Target, an HD/PDEase domain-containing protein: MGKSVFNPEKMYTYIKGFATALHMEQTLKALSYAREKHQGQFRKSGDPYIVHPLTMACDALSMGIKDDNTIATILLHDVCEDCGVLPEELPVNEDVRRGVQLMTFIVMEGETKEMAKKRYYNMLIQSKEAVITKLIDRCHNVSSMAGTFSVEKLKSYIAETRTYILPLLRKAKDCYPEESDRLFTLKYHITSVVDAIDLTMQAYERKD

Starting minibinder: NRREEAREILREVIAEFPDDDNEEWFLSFLSSVPPGVEFTDEDLTALFAAFFGVEEDEVTPEILAKFRRFIDLYQELQ

This is the structural model for those sequences.
């Protein structure tokens, strides 16, 4: 690519072009809505928040994911959590709305955070859109966490990834075998980064 | 080579529009489109407008015909 993938205008145009060429109506609706709803929001890195879902969608397209509902779910996955929008308000079909709903973490009355986490990860498998979105989201988060997380947060996030994401990858390969090549790529990316960070932290703690 | 000849057609089509680095970005996009995808005139109008920073009603039939010729040639050479 002649331009950085992190250029939000270029990423937006690329996704719009791909969705136009393949007549991906849900993706076109999701793309414009996500940009509008995330306007004025920023990540901890200081980047406009829209960079996150745009980068994920570009990565998904590069892996050969052409499913309209999946790309639309990626683009909208944080809108309900971050923008105060209910899933039924999203200008997309029911499959995309459900995918976004499953991606939205909620602690229900009477739940501990850990109980909510177990329920959340168990329910993701019900939607291919949600599972794929979650796995790509985790891949991007582990790839950036060394620059933004405290050591305590790194250890916690690594443990969560091993406890919930690696079993989810295995279950997704069983439930959605048509995605096997992409799931393999995501598994190796996630485990490679997580293991390298973990071993590095262990080496510094030993001092010898 | 023949890909450079195709790129010259594209440059002729976009010569009247604001210069930026969208030529390379568009070619990267076009190379990523699956084989056998057919573009309607509406598709090409939207793509040209989006990638080269113009309004859809500024995409004249003459521009569209040249753009389609470029698209067809470039995809054939892939």

All structures and binding outcomes here are computed predictions, and none has been measured.

## Step 1: D21A/D43Y

Compared with the starting design, the binder carrying D21A/D43Y shows a predicted loss of affinity. Binder Asp21, in a loop, only grazes target Lys10, while Asp43 in helix 3 hydrogen-bonds to target His23. The variant has no reliable pose, so its contacts are unknown. Losing that bond or losing negative charge could each contribute.

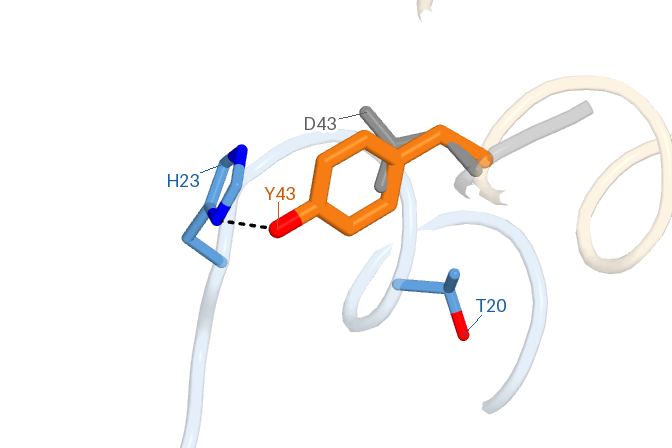
D43Y near target Thr20 and His23, with the old side chain gray, the new one orange and target residues blue. These views use one predicted model apiece and draw its polar contacts as dashes; a bond that most other predictions lack is treated as absent in the text.

## Step 2: D21S/L47Y/F51Q

The D21S/L47Y/F51Q variant's predicted affinity decreases. Besides changing Asp21, it alters two helix 3 residues that cover target Gly17: Leu47, which also meets Thr20, and Phe51, which also meets Thr13. Glycine leaves a shallow patch that nonpolar side chains can fill, and tyrosine and glutamine may suit it poorly. The model cannot place this binder with confidence.

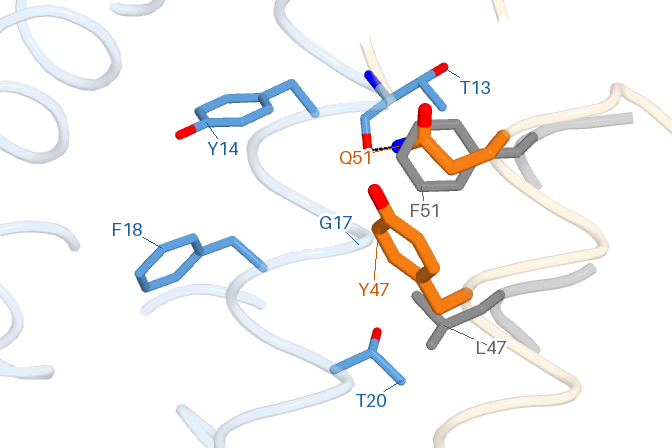
F51Q and L47Y beside target Thr13, Tyr14, Gly17, Phe18 and Thr20.

## Step 3: V33Y/P34R

On a quick pass, V33Y/P34R is predicted to hurt binding. In the loop after helix 2, binder Val33 brushes target Phe18, and Pro34 rests against target Leu22 and Lys66. No dependable pose emerges. Arginine might loosen the loop and put positive charge beside Lys66, though the tyrosine could also be responsible. The starting design remains the running best.

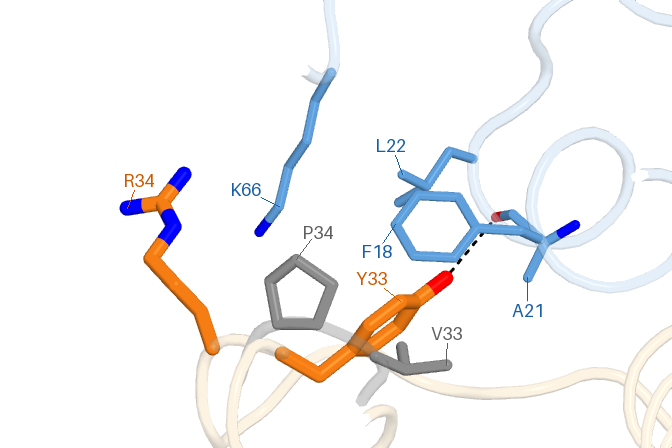
V33Y and P34R near target Phe18, Ala21, Leu22 and Lys66.

## Step 4: S32N/A50I

Compared with the running best, the binder carrying S32N/A50I shows a large predicted gain in affinity. In helix 2, Ser32 hydrogen-bonds to target Tyr14 and lies against Phe18. Asn32 keeps both contacts, and its longer amide adds hydrogen bonds to target Lys66 and the backbone of Leu61.

In helix 3, Ala50 hardly reaches target Thr13, whereas Ile50 packs against Thr13, Lys16 and Thr20. Binder Leu47 trades target Thr20 for Ala21. Added polar bonds and added nonpolar coverage are both plausible causes, and both mutations carry forward.

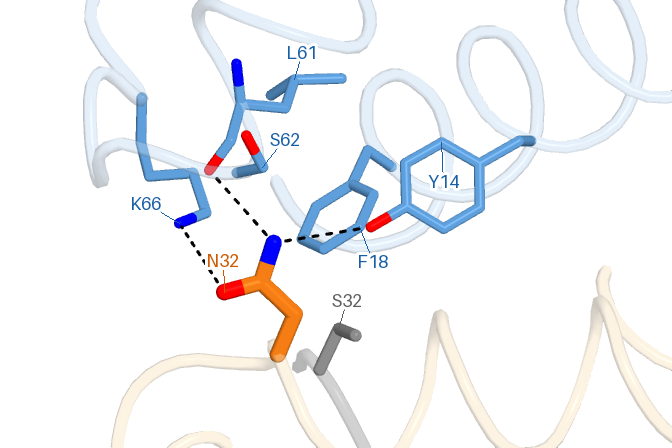
S32N among target Tyr14, Phe18, Leu61, Ser62 and Lys66.

## Step 5: D21E/N22E/S28A/F51Y

The D21E/N22E/S28A/F51Y variant's modelled affinity falls sharply. In the binder's loop, Glu21 now leans on target Lys10, and Glu22 replaces a hydrogen bond to that lysine with a salt bridge. Ala28, like the serine before it, just skims target Tyr14. Tyr51 keeps the phenylalanine's packing on target Thr13, Tyr14 and Gly17 and adds a hydrogen bond to the Tyr14 backbone.

These mostly favorable-looking contacts do not explain the result. One clue is that binder Phe29 loses target Gly17, even as Ile50 gains it, so the extra hydroxyl may disturb a close fit.

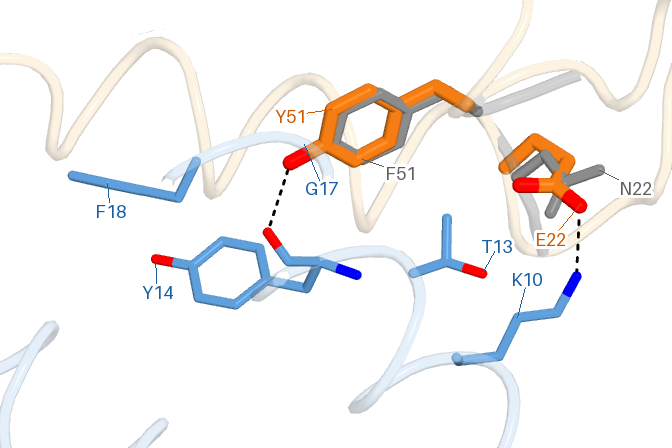
F51Y and N22E with target Lys10, Thr13, Tyr14, Gly17 and Phe18.

## Step 6: D19E/F51M

At first look, D19E/F51M is predicted to hurt binding badly. Binder Asp19 is a loop residue with no persistent target contact, while Phe51 covers target Thr13, Tyr14 and Gly17. The variant's pose is uncertain, but position 51 is the likelier cause. Methionine is nonpolar too, yet it lacks the ring's flat, rigid face.

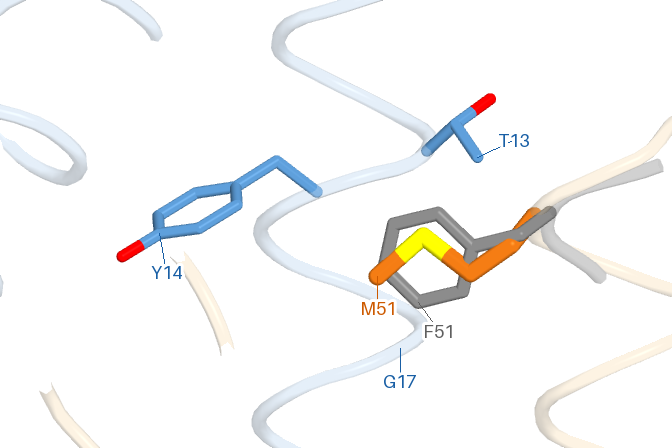
F51M beside target Thr13, Tyr14 and Gly17.

## Step 7: F29K/V33A/F39Q/F51L

Against the running best, the binder carrying F29K/V33A/F39Q/F51L shows a large predicted loss of affinity. Phe29 in helix 2 spans target Tyr14, Gly17, Phe18 and Ala21, and the loop residue Phe39 also covers Ala21. Both become polar, while Phe51 loses its ring and Val33 shrinks. No credible pose results. Stripping so much of the nonpolar face probably costs packing and may also weaken the binder's fold.

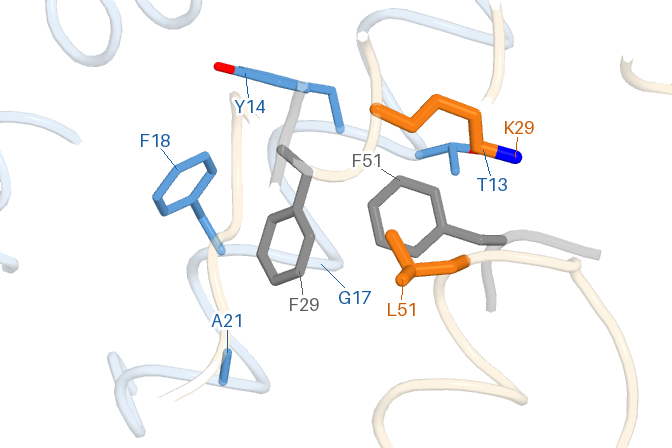
F29K and F51L, laid onto the earlier design's pose, near target Thr13, Tyr14, Gly17, Phe18 and Ala21.

## Step 8: I14V/N32H

The I14V/N32H variant's computed affinity decreases. Binder position 14, in helix 1, makes no lasting target contact with either side chain. His32 lies against target Phe18 and Ser62 but makes none of the asparagine's hydrogen bonds to Tyr14, Lys66 or the Leu61 backbone. Those missing bonds are the likeliest explanation, although an effect of Val14 on the fold cannot be excluded.

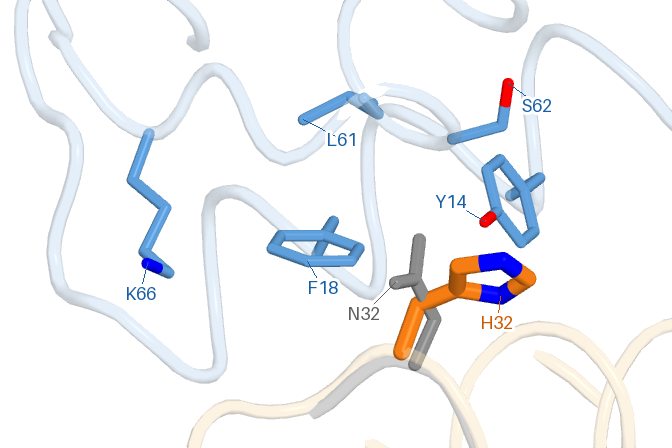
N32H among target Tyr14, Phe18, Leu61, Ser62 and Lys66.

## Step 9: D20E/V33F/E38P

A quick read of D20E/V33F/E38P is that it helps predicted binding. Where Val33 only brushes target Phe18, Phe33 reaches across Phe18, Ala21 and Leu22, a nonpolar patch well suited to an aromatic ring. Some contacts go: binder Phe29 leaves Ala21, Val37 leaves Leu22, and Asn32 loses its bond to the Leu61 backbone.

Binder loop positions 20 and 38 stay clear of the target before and after. Phe33 is the most direct explanation, though Pro38 might help by stiffening the loop. All three mutations enter the running best.

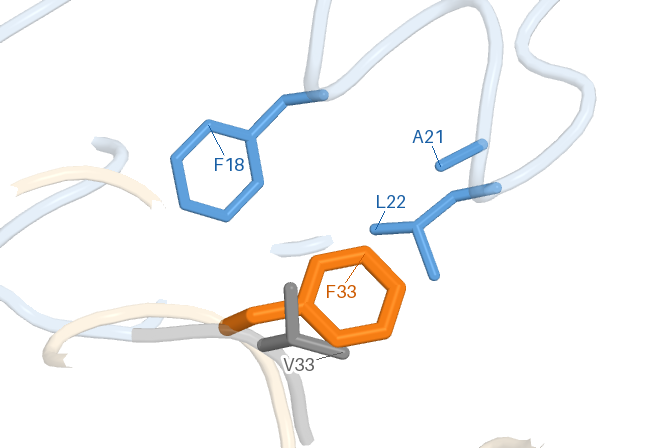
V33F against target Phe18, Ala21 and Leu22.

## Step 10: W25Y/L47Y/I50Y

Relative to the running best, the binder carrying W25Y/L47Y/I50Y shows a steep drop in predicted affinity. Trp25 in helix 2 lies on target Lys10, Met11 and Tyr14. Leu47 covers target Gly17 and Ala21, and Ile50 covers Lys16, Thr20 and Thr13. The model finds no convincing pose. Tyrosines at 47 and 50 may be too bulky for helix 3 to sit close to the target, but the change at 25 could matter as well.

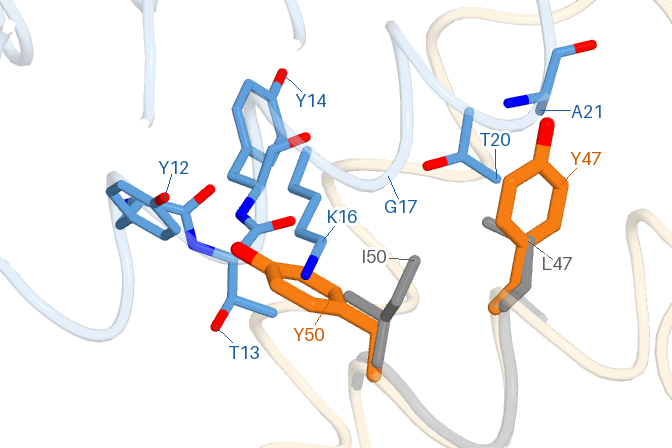
I50Y and L47Y, laid onto the earlier design's pose, near target Thr13, Lys16, Gly17, Thr20 and Ala21.

## Step 11: N32R/F39N

The N32R/F39N variant's predicted affinity decreases greatly. Arg32 preserves the hydrogen bond to target Tyr14, but Asn39 gives up the phenylalanine's contact with target Ala21. Binder Pro34 also leaves Leu22, Trp25 leaves Met11, and Asp19 loses the salt bridge it makes with Lys10 in the running best.

New contacts from binder Trp25 to the Lys10 backbone, Asp43 to His23 and Leu47 to Thr20 evidently do not compensate. Lost nonpolar cover is one possible cause, and positive charge near target Lys66 is another.

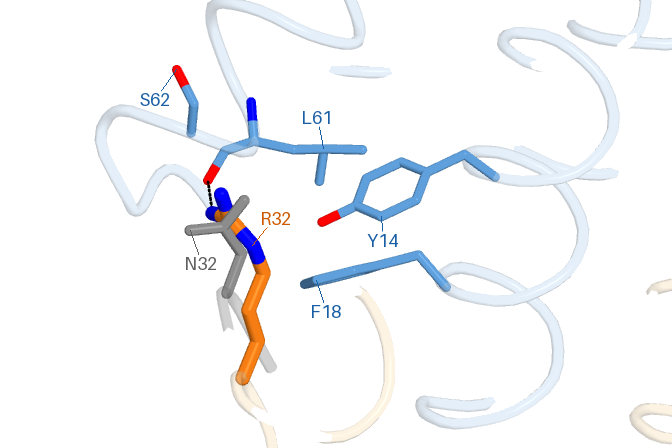
N32R near target Tyr14, Phe18, Leu61 and Ser62.

## Step 12: N22Q/F33I/D43E/I50G

In brief, N22Q/F33I/D43E/I50G is expected to hurt binding severely. Gln22 loses the hydrogen bond to target Lys10, and Ile33 holds Phe18 and Ala21 but misses Leu22. Gly50 has no side chain to replace the isoleucine's packing and may destabilize helix 3. Glu43 settles against target Thr20, which the aspartate only grazes.

The whole binder shifts. Leu47 comes off target Gly17 and Ala21 and Pro34 off Lys66, while Trp25 finds Cys58 and Val37 finds Ala21. Several anchors apparently weaken together.

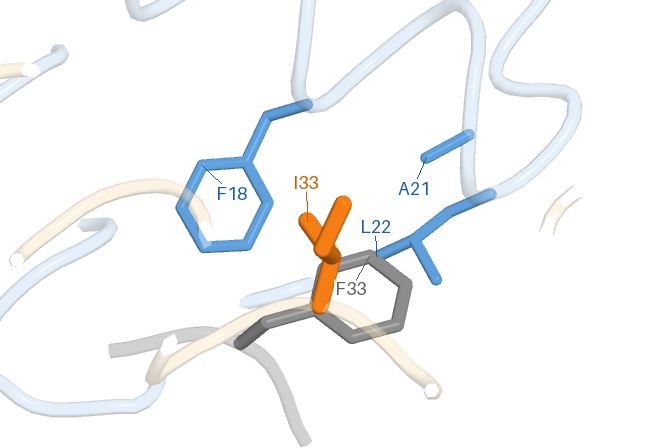
F33I beside target Phe18, Ala21 and Leu22.

## Step 13: N22Y/N32E/F33Y

Compared with the running best, the binder carrying N22Y/N32E/F33Y shows a large loss of modelled affinity. Tyr22 drops the hydrogen bond to target Lys10, although binder Asp21 moves against that lysine. Glu32 contacts target Phe18 and Ser62 and forms a backbone hydrogen bond with Lys66, but no longer bonds to Tyr14. Tyr33 keeps target Ala21 and Leu22 and loses Phe18. Each mutation sacrifices an existing contact, so any of them may contribute.

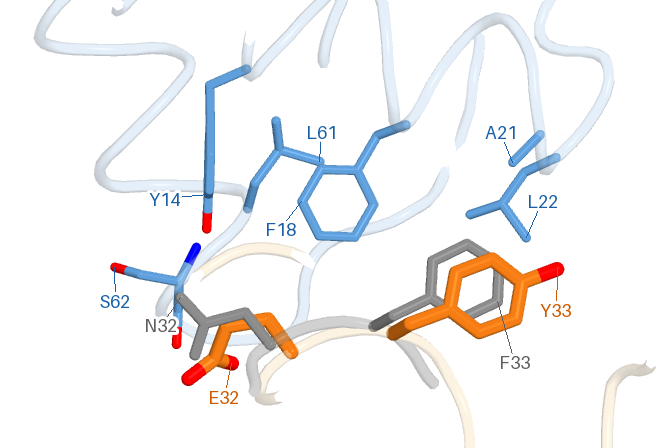
N32E and F33Y among target Tyr14, Phe18, Ala21, Leu22, Leu61 and Ser62.

## Step 14: D19E/W25Q/F33H/D43G

The D19E/W25Q/F33H/D43G variant's predicted affinity is much lower. Glutamine and histidine put more polar groups where Trp25 covers target Lys10, Met11 and Tyr14 and where Phe33 covers Phe18, Ala21 and Leu22. Glu19 lengthens a salt-bridge partner of Lys10, and Gly43 removes a side chain that only skirts the target. With no trustworthy pose, reduced nonpolar packing is a reasonable guess.

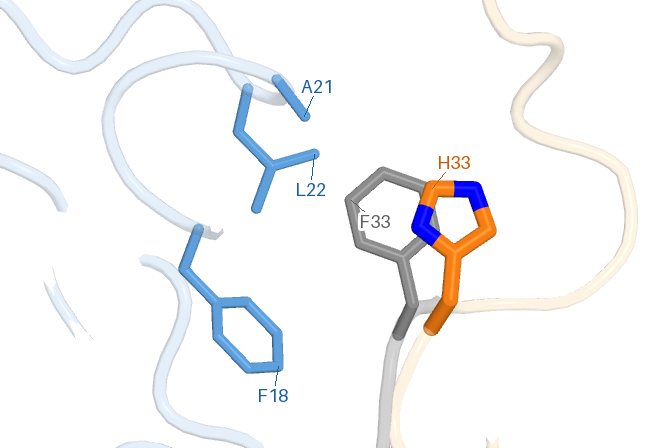
F33H, laid onto the earlier design's pose, near target Phe18, Ala21 and Leu22.

## Step 15: E12Q/W25L/N32D/L77I

On a quick pass, E12Q/W25L/N32D/L77I is predicted to help binding. Leu25 keeps the tryptophan's contacts with target Lys10 and Tyr14 and exchanges Met11 for Thr13, so a large ring appears unnecessary here. Asp32 retains the hydrogen bond to target Tyr14 and packs against Tyr14, Phe18 and Ser62. Its negative charge may also suit nearby Lys66, though no salt bridge is seen.

Binder positions 12 and 77, in helices 1 and 4, stay off the interface. Asp19 loses its salt bridge to target Lys10, and Ile50 leaves Thr13. The gain cannot be assigned to one mutation, and all four are kept.

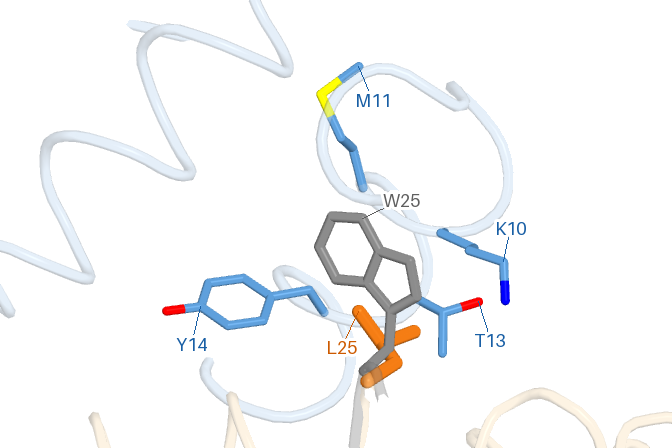
W25L beside target Lys10, Met11, Thr13 and Tyr14.

## The resulting design

The best design overall comes from step 15: NRREEAREILRQVIAEFPDEDNEELFLSFLSDFPPGVPFTDEDLTALFAIFFGVEEDEVTPEILAKFRRFIDLYQEIQ

It carries E12Q/D20E/W25L/S32D/V33F/E38P/A50I/L77I. Its modelled interface is confident, and its predicted binding is far better than the starting design's.

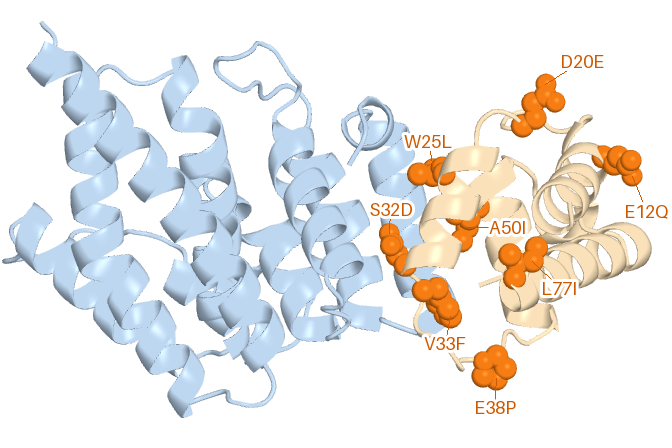
The final complex, with the target pale blue, the binder pale orange and side chains that differ from the start shown as orange spheres.

## What this target wants

The predictions favor close nonpolar coverage of the target helix from Lys10 to Leu22. Binder Phe29 and Phe51 flank Gly17, Leu47 covers Gly17 and Ala21, and Ile50 meets Lys16 and Thr20. Leu25 serves the Lys10 end, while Phe33, Pro34 and Phe39 cover the patch formed by Phe18, Ala21 and Leu22.

Short polar side chains are favored at the edges: Asn22 bonding to target Lys10, and aspartate or asparagine at 32 bonding to Tyr14. Variants with histidine, glutamate or arginine at 32 all score worse.

The predictions also argue against replacing Phe51, putting tyrosine at 47 or 50 or glycine at 50, and making positions 29, 33 or 39 more polar. Extra hydrogen bonds or salt bridges do not by themselves ensure better predicted binding. Every step combines mutations, so these preferences are inferences, and none has been tested alone.